The target was the phosphoenolpyruvate–glycerone phosphotransferase of Caldanaerobius, an enzyme that takes part in passing phosphate from phosphoenolpyruvate to dihydroxyacetone; the chain modelled may be one domain of it.

Target sequence: MVNIVLVSHSKKMAEGLQDLLYDMVKDSVRVVAVGGLEGDSLGTDAGRILNAIEEVYTDDGVVVITDLGSAVVSAQMAINMIEDEKKRNNVRIADCPFLEGAVAAVLEASIRGKIEDVLNAAQQARDYGKIV

The binder was a nanobody of 116 residues, numbered sequentially along the chain rather than by an antibody scheme.

Starting binder sequence: QVQLVESGGGLVQPGGRLRLSCAASGFTGGILEMQWYRQSPGTERELVAAIIIQSGNSDYGDSVKGRFTISRDNAKTTVYLEMNSLKPEDTATYYCSAYEGVEKYWGRGTQVTVSS

Backbone model:
Amino acid sequence: MVNIVLVSHSKKMAEGLQDLLYDMVKDSVRVVAVGGLEGDSLGTDAGRILNAIEEVYTDDGVVVITDLGSAVVSAQMAINMIEDEKKRNNVRIADCPFLEGAVAAVLEASIRGKIEDVLNAAQQARDYGKIV
Amino acid sequence: QVQLVESGGGLVQPGGRLRLSCAASGFTGGILEMQWYRQSPGTERELVAAIIIQSGNSDYGDSVKGRFTISRDNAKTTVYLEMNSLKPEDTATYYCSAYEGVEKYWGRGTQVTVSS
């Protein structure tokens, strides 16, 4: 099962999205929220991201979804800290909107999608408009 | 609001074949995923098959894998369930469901009965 790590500069934002996704798929996909720095300040921390990745890692892989492009730096640092090359290559950052990408990703993961399917689903969320 | 209408249910002999359809209408955003569930009296509702609408990627419950096939039309508003090699155990009300965003919608169901 591909699992999801949500990275936001705001802990509350990441946890809010985690709650939304849990309501959708329950325990069928593990989703871990990461966000903020010490004392509730805004930011991202590569060490905390790494811990979340380790918590949910399986050989099916992990997809990381960030709120803003600046969080990609911290997420990539966390991935680079993984010593095992096979595991490191099996943790991927999705280039997608935070909310819409995460929704699409968990739905694909919930049908036992492979990591490339989950990444593609998340990325395609760029095309979803809200006004019809 | 999304409306889901199932059709194609009926009575069939063991070893037989049926094709169910589920037509979706009334959606304002994109439908992300559609599913078939089934339920017999006294049992919990069971996932039969699911399809991601955009990609066509699909998955199946273990009891139907190899016998049932889920697919969608080119307009991506209708999904099908091709049911082959039907068994008495497949007797159930079959429900279509769909995600539009985070909202899950259900159809009214169609009865499939497999008996001699």

The site on the target was mostly helical. Met24, Val103, Ala104, Leu107 and Ile111 gave it a nonpolar surface, with Glu108 and Asp117 adding negative charge and Arg112, in a loop, positive charge. Gln124 and the loop residues Tyr128 and Val132 lay further out. In the starting model, binder CDR1 reached Leu107, Tyr128 and Val132, CDR2 covered Leu107, Glu108, Ile111 and Arg112, and CDR3 met Leu20, Met24, Val103 and Leu107.

No structure or outcome here was measured: a structure prediction model built each complex, and each effect on binding was judged by how that model rated the interface.

The first round tested p.Ile52Met in CDR2. Ile52 of the binder lay against target residues Leu107, Glu108 and Ile111. In the event of p.Ile52Met, affinity for the target was predicted to increase, and the substitution entered the baseline. Met52 touched the same three residues, so the contacts did not explain the gain.

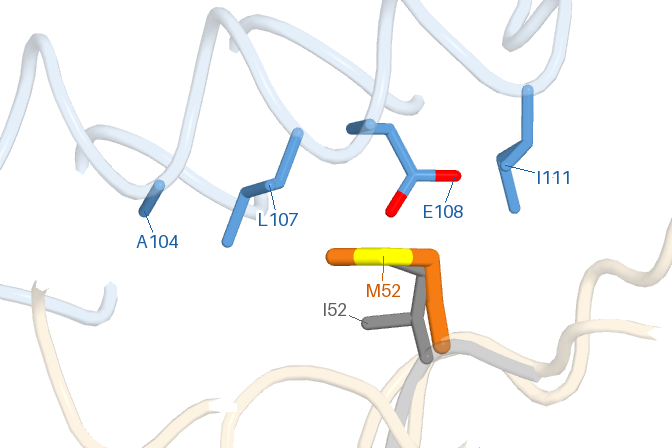
The p.Ile52Met substitution is shown beside target residues Ala104, Leu107, Glu108 and Ile111, with the old side chain in gray, the new one in orange and the target in blue. Only one of the repeated predictions is pictured each time, with dashes for its possible hydrogen bonds; the text goes by what most predictions agree on, which may be fewer bonds.

The second round tested p.Asn57Arg, also in CDR2, where Asn57 made a hydrogen bond to target Glu108. The substitution was predicted to enhance affinity for the target by a large margin, and it was carried forward. Arg57 formed salt bridges with Glu108 and Asp117, packed against both and Ile111, and its side chain hydrogen-bonded to the backbone of Ile111. The likely reason was charge: a positive side chain now faced two acidic ones. Elsewhere, the backbone of binder Tyr60 gained a hydrogen bond to Arg112, binder Lys65 no longer sat close to that like-charged residue, and Thr28 lost most of its contact with Val132.

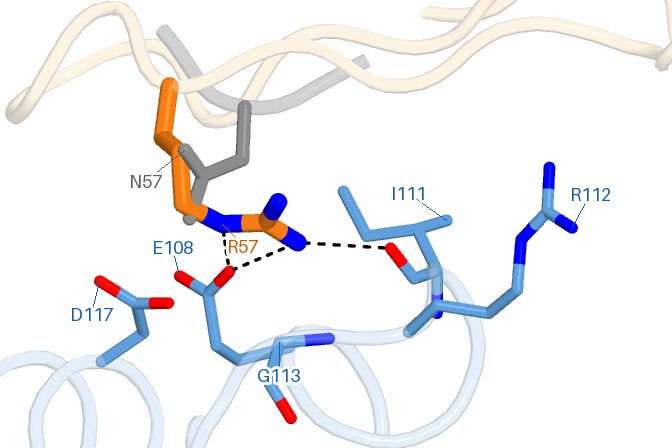
The p.Asn57Arg substitution is shown with target residues Glu108, Ile111, Arg112, Gly113 and Asp117.

The third round tested p.Thr28Leu in CDR1, at a position that made only slight contact with target Val132. With p.Thr28Leu in place, the binder was predicted to match the running best, and the baseline was kept. Leu28 made the same marginal contact, so the larger nonpolar side chain probably found little surface to cover.

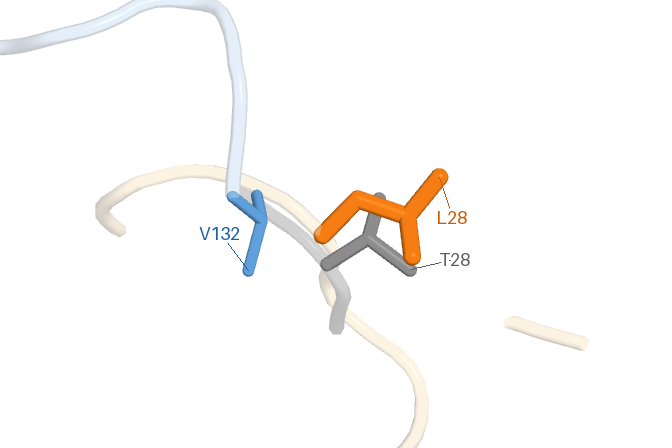
The p.Thr28Leu substitution is shown near target residue Val132.

The fourth round tested p.Tyr99Asp in CDR3. Tyr99 packed against target Met24 and Leu107, and its side chain hydrogen-bonded to the backbone of Met24. Comment attached to p.Tyr99Asp: predicted to hurt binding; the baseline was kept. Asp99 touched only Leu107, although binder Glu33 gained contact with Ile111. A small, charged side chain was probably a poor replacement for an aromatic ring on this nonpolar patch.

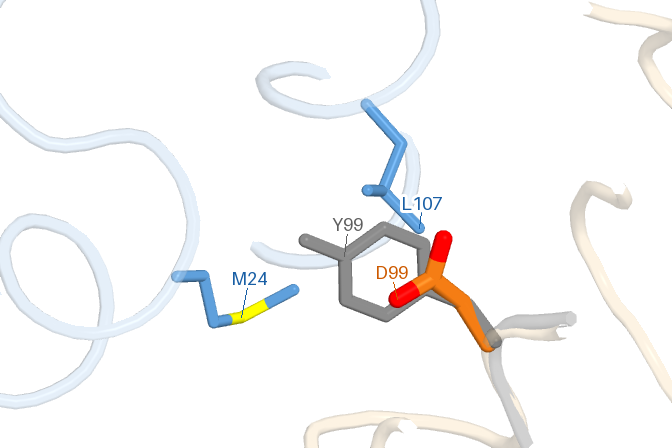
The p.Tyr99Asp substitution is shown with target residues Met24 and Leu107.

The fifth round tested p.Arg57Met, which replaced the residue holding Glu108, Asp117 and Ile111. In the event of p.Arg57Met, affinity for the target was predicted to decrease greatly, and Arg57 stayed. The model did not place the variant reliably, so its contacts could not be read. Methionine has no charge to offer the two acidic residues, which was the probable cause.

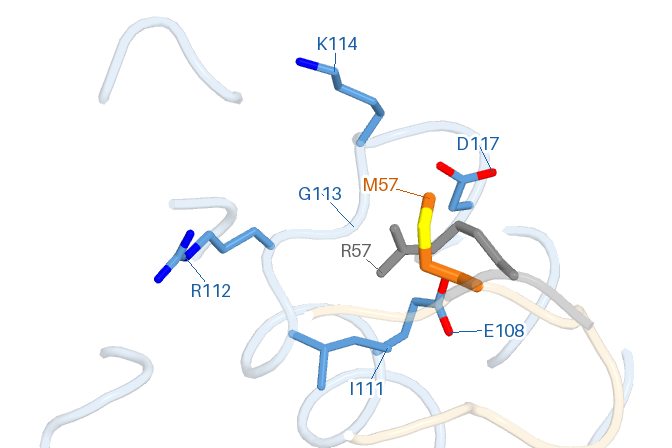
The p.Arg57Met substitution is shown with target residues Glu108, Ile111, Arg112, Gly113, Lys114 and Asp117.

The sixth round combined three CDR1 substitutions, p.Leu32Gln, p.Glu33Leu and p.Met34Val. Leu32 packed on target Leu107 and Tyr128, Glu33 made slight contact with Leu107, Ser110 and Ile111, and Met34 had no steady contact with the target. Together the substitutions were predicted to be neutral with respect to affinity, and the baseline was kept. Gln32 held its packing and added a hydrogen bond to Tyr128, while Leu33 packed on Leu107 and Ile111. Val34 still had no steady contact, and binder Val102 lost its contact with Val103. Gains and losses may have offset one another, but the individual effects could not be separated.

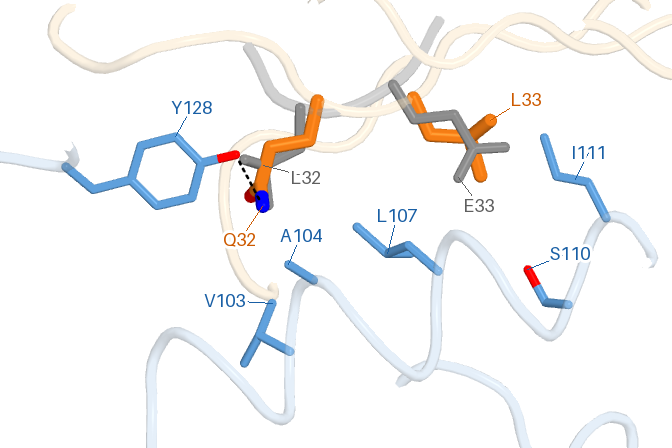
The p.Leu32Gln and p.Glu33Leu substitutions are shown with target residues Val103, Ala104, Leu107, Ser110, Ile111 and Tyr128.

The seventh round combined p.Ala50Val in CDR2 with p.Tyr99Met and p.Val102Phe in CDR3. Ala50 packed on target Ile111, Tyr99 held Met24 and Leu107, and Val102 packed on Leu20, Met24 and Val103. With all three in place, the binder was predicted to underperform the running best by a wide margin, and none was kept. No dependable arrangement of the interface emerged, so the loss could not be assigned to any one of them. The added bulk at positions 50 and 102 may have been hard to fit.

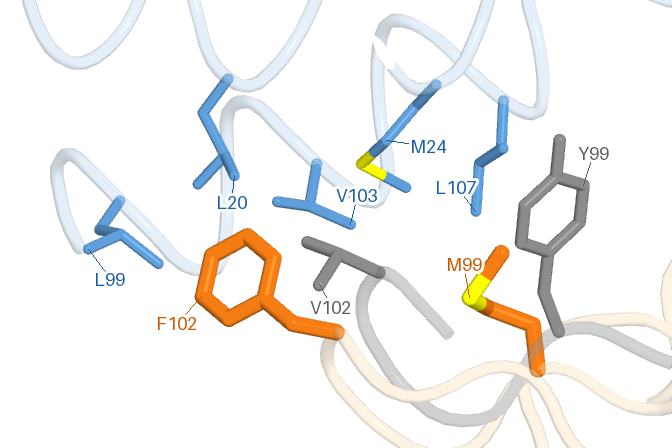
The p.Val102Phe and p.Tyr99Met substitutions are shown with target residues Leu20, Met24, Leu99, Val103 and Leu107.

The eighth round combined p.Thr28Arg in CDR1 with p.Arg57Val and p.Asp59Gly in CDR2. Thr28 only grazed Val132, Arg57 held Glu108, Asp117 and Ile111, and Asp59 packed on Ile111 and Arg112 and formed a salt bridge with Arg112. Comment attached to the trio: predicted to hurt binding severely; the baseline was kept. The variant's pose was too uncertain to interpret. Two charged contacts with the target were removed at once, a plausible cause, but their shares could not be told apart.

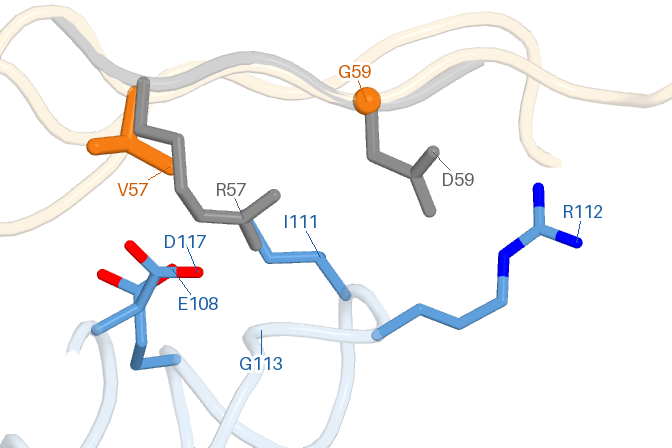
The p.Arg57Val and p.Asp59Gly substitutions, laid onto the earlier design's pose, are shown with target residues Glu108, Ile111, Arg112, Gly113 and Asp117.

The ninth round combined p.Gly29Ser and p.Glu33Leu in CDR1 with p.Tyr99Trp in CDR3. Gly29 had no steady contact, Glu33 made slight contact with Leu107, Ser110 and Ile111, and Tyr99 held Met24 and Leu107. In the event of these three substitutions, affinity for the target was predicted to increase, and all three entered the baseline. Ser29 just reached Val132, Leu33 packed on Leu107 and Ile111, and Trp99 kept the packing on Met24 and Leu107 without the hydrogen bond. Met52 lost its contact with Leu107. Greater nonpolar cover was the likely benefit, though no single substitution could be credited.

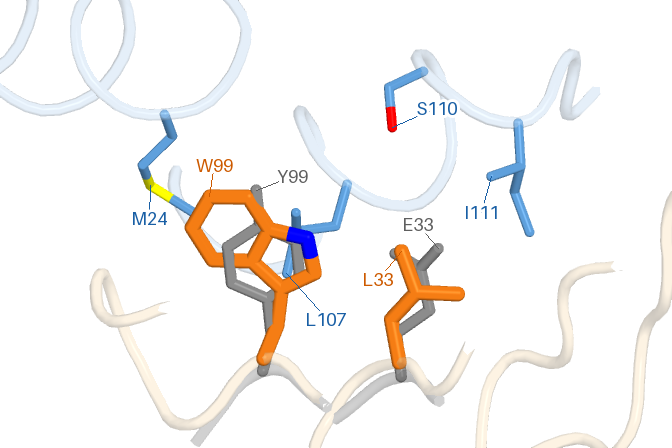
The p.Tyr99Trp and p.Glu33Leu substitutions are shown with target residues Met24, Leu107, Ser110 and Ile111.

The tenth round combined p.Ser29Ala in CDR1, p.Arg57Tyr in CDR2 and p.Val102Ile in CDR3. Ser29 grazed Val132, Arg57 held the acidic pair and Ile111, and Val102 packed on Met24 and Val103. The combination was predicted to reduce affinity for the target greatly, and the baseline was kept. Tyr57 packed widely, on Glu108, Ile111, Arg112, Gly113 and Asp117, and its side chain hydrogen-bonded to the backbone of Arg112. Ala29 had no steady contact, Ile102 packed on Leu20 and Met24, and Lys65 again sat close to Arg112. Broad contact at position 57 probably did not make up for the lost positive charge, although the other changes may have contributed.

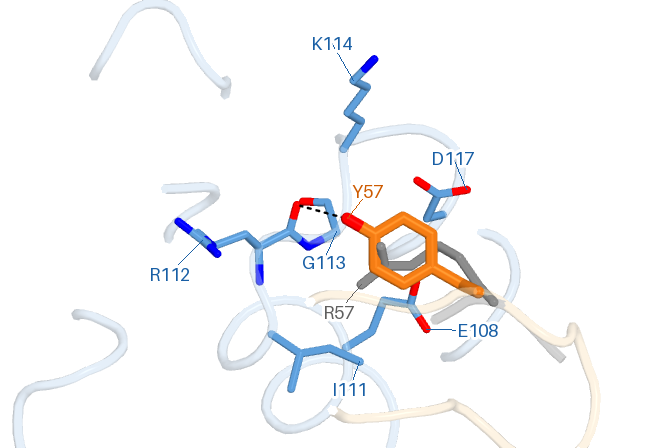
The p.Arg57Tyr substitution is shown with target residues Glu108, Ile111, Arg112, Gly113, Lys114 and Asp117.

The eleventh round tested p.Arg57Gly alone, again at the residue paired with Glu108 and Asp117. With p.Arg57Gly in place, the binder was predicted to underperform the running best by a wide margin, and Arg57 stayed. Gly57 only brushed Ile111. Met52 regained contact with Leu107, but Ala50 lost its packing on Ile111. With no side chain, glycine could not replace the charged contacts, the probable reason for the loss.

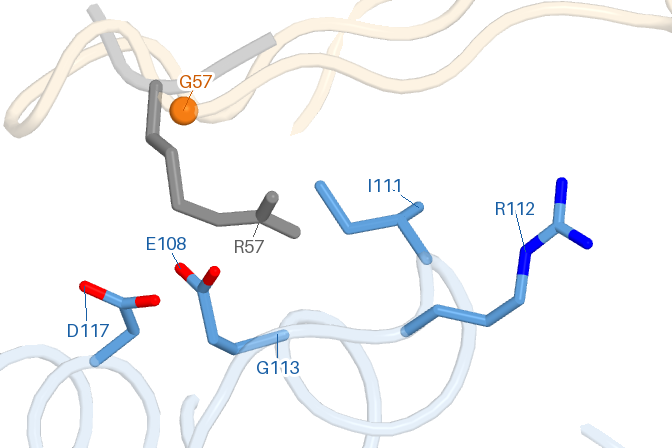
The p.Arg57Gly substitution is shown with target residues Glu108, Ile111, Arg112, Gly113 and Asp117.

The twelfth round combined p.Ala50Val, p.Gln54Asn and p.Arg57Thr, all in CDR2. Ala50 packed on Ile111, Gln54 touched Gln124 and Tyr128 lightly, and Arg57 held Glu108, Asp117 and Ile111. Comment attached to the set: predicted to hurt binding severely; the baseline was kept. The modelled interface was again too unsure to read. Threonine is short and uncharged, so loss of the charge pairing was a likely contributor, but the three effects were not separated.

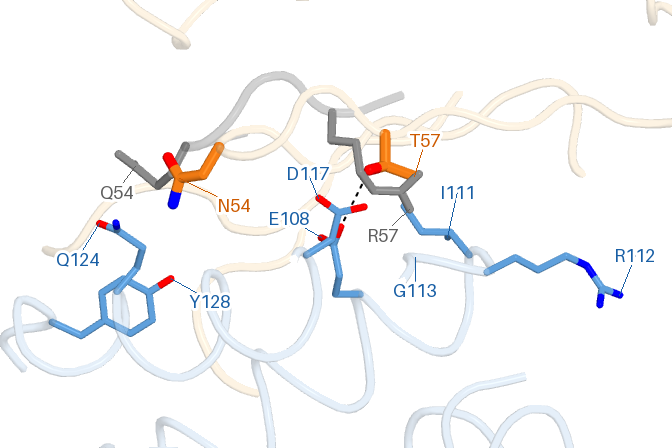
The p.Arg57Thr and p.Gln54Asn substitutions are shown with target residues Glu108, Ile111, Arg112, Gly113, Asp117, Gln124 and Tyr128.

The thirteenth round tested p.Asp59Tyr in CDR2, where Asp59 packed on Ile111 and Arg112 and made a salt bridge with Arg112. In the event of p.Asp59Tyr, affinity for the target was predicted to stay put, and the baseline was kept. Tyr59 still packed on both residues, but the salt bridge was gone, as was the hydrogen bond from the Tyr60 backbone to Arg112. Packing by the larger aromatic side chain may have compensated.

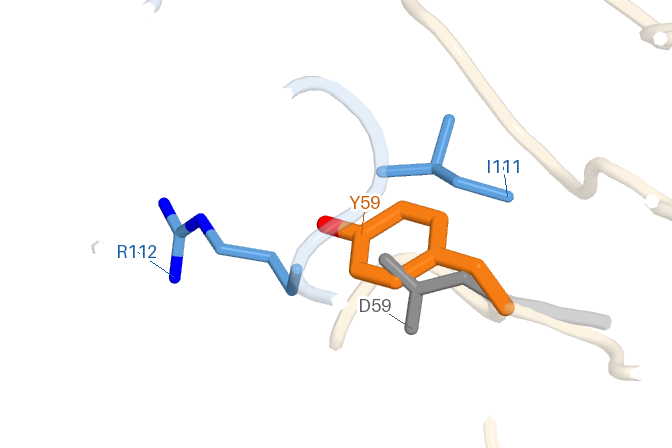
The p.Asp59Tyr substitution is shown with target residues Ile111 and Arg112.

The fourteenth round tested p.Gln54Ser in CDR2, where Gln54 lightly touched Gln124 and Tyr128. The substitution was predicted to be neutral with respect to affinity for the target, and the baseline was kept. Ser54 formed a hydrogen bond to Gln124, but one polar contact in place of light ones apparently changed little.

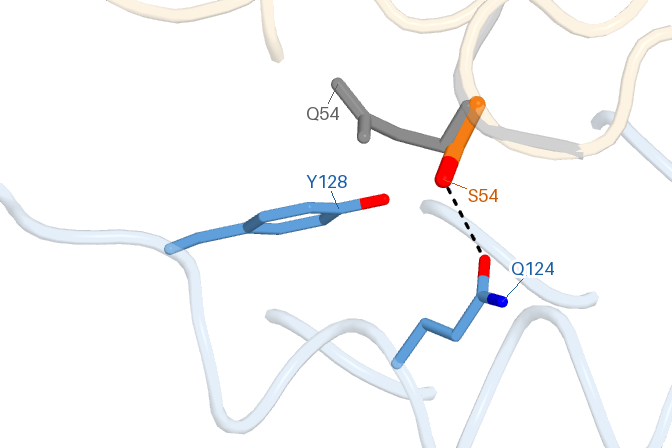
The p.Gln54Ser substitution is shown with target residues Gln124 and Tyr128.

The fifteenth round tested p.Gly101Met in CDR3, where Gly101 came only marginally near Met24, Val103 and Leu107. With p.Gly101Met in place, the binder was predicted to match the running best, and the baseline was kept. Met101 packed on target Glu100 and Val103; the contacts did not show why this extra packing brought no gain.

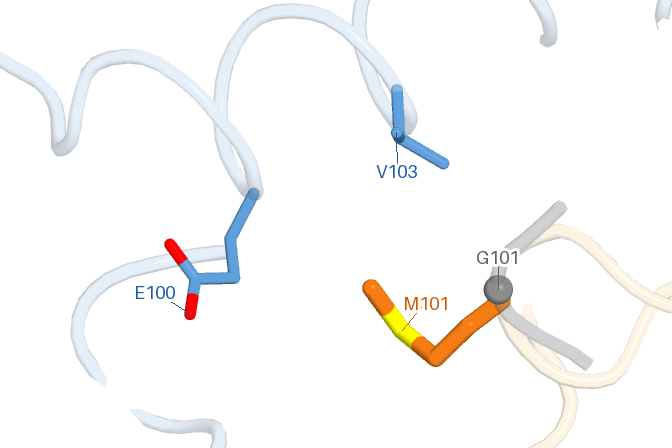
The p.Gly101Met substitution is shown with target residues Glu100 and Val103.

The sixteenth round combined p.Leu33Met in CDR1 with p.Met52Ile and p.Arg57Asn in CDR2. Leu33 packed on Leu107 and Ile111, Met52 on Glu108 and Ile111, and Arg57 held Glu108, Asp117 and Ile111. Comment attached to the trio: predicted to hurt binding severely; the baseline was kept. Met33 kept only Leu107, while Ile52 touched Leu107, Glu108 and Ile111. Asn57 hydrogen-bonded to Glu108 and Asp117, Ala50 lost its packing on Ile111, and Asp59 lost its packing on Arg112. Neutral hydrogen bonds were probably a weak substitute for salt bridges, though the other two changes could also have mattered.

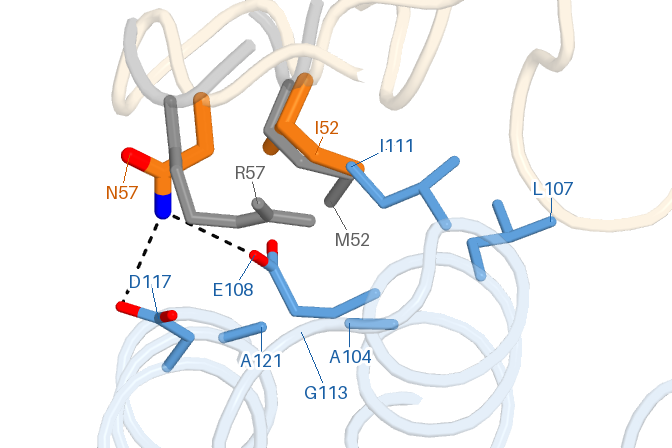
The p.Arg57Asn and p.Met52Ile substitutions are shown with target residues Ala104, Leu107, Glu108, Ile111, Gly113, Asp117 and Ala121.

The best design overall was therefore the baseline set in the ninth round, carrying p.Gly29Ser, p.Glu33Leu, p.Ile52Met, p.Asn57Arg and p.Tyr99Trp. It was predicted to bind far better than the starting binder, with a confidently modelled interface.

Best binder sequence: QVQLVESGGGLVQPGGRLRLSCAASGFTSGILLMQWYRQSPGTERELVAAIMIQSGRSDYGDSVKGRFTISRDNAKTTVYLEMNSLKPEDTATYYCSAWEGVEKYWGRGTQVTVSS

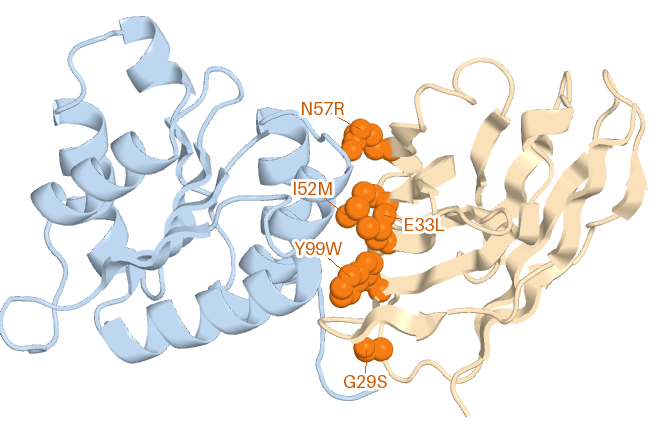
The whole complex is shown with the target in pale blue, the binder in pale orange and the side chains that differ from the start as orange spheres.

Overall, the predictions favored a binder that places a positive charge between Glu108 and Asp117 and covers the neighboring nonpolar surface. Position 57 carried the clearest lesson. Arginine was strongly preferred over asparagine, methionine and glycine in single substitutions, and the combinations that replaced it with valine, tyrosine, threonine or asparagine all fared far worse. Losing that charge was the main thing to avoid.

At position 99, the predictions favored a large aromatic side chain against Met24 and Leu107: aspartate was worse alone, while tryptophan was part of a gain and methionine part of a loss. Leucine at position 33 suited Leu107 and Ile111, but it was tested only in combinations, one neutral and one improved. Methionine at position 52 was favored over isoleucine in the starting design, for reasons the contacts left open.

Leu32, Ala50 and Val102 supplied further nonpolar contact. Larger side chains at 50 and 102 appeared only in combinations that failed, which advises caution rather than proving a limit. Position 59 tolerated tyrosine in place of aspartate, so its salt bridge with Arg112 seemed dispensable when packing was kept. Positions 28, 54 and 101 offered little in the single substitutions tried, and the predictions gave no reason to favor changing them ahead of the central contacts.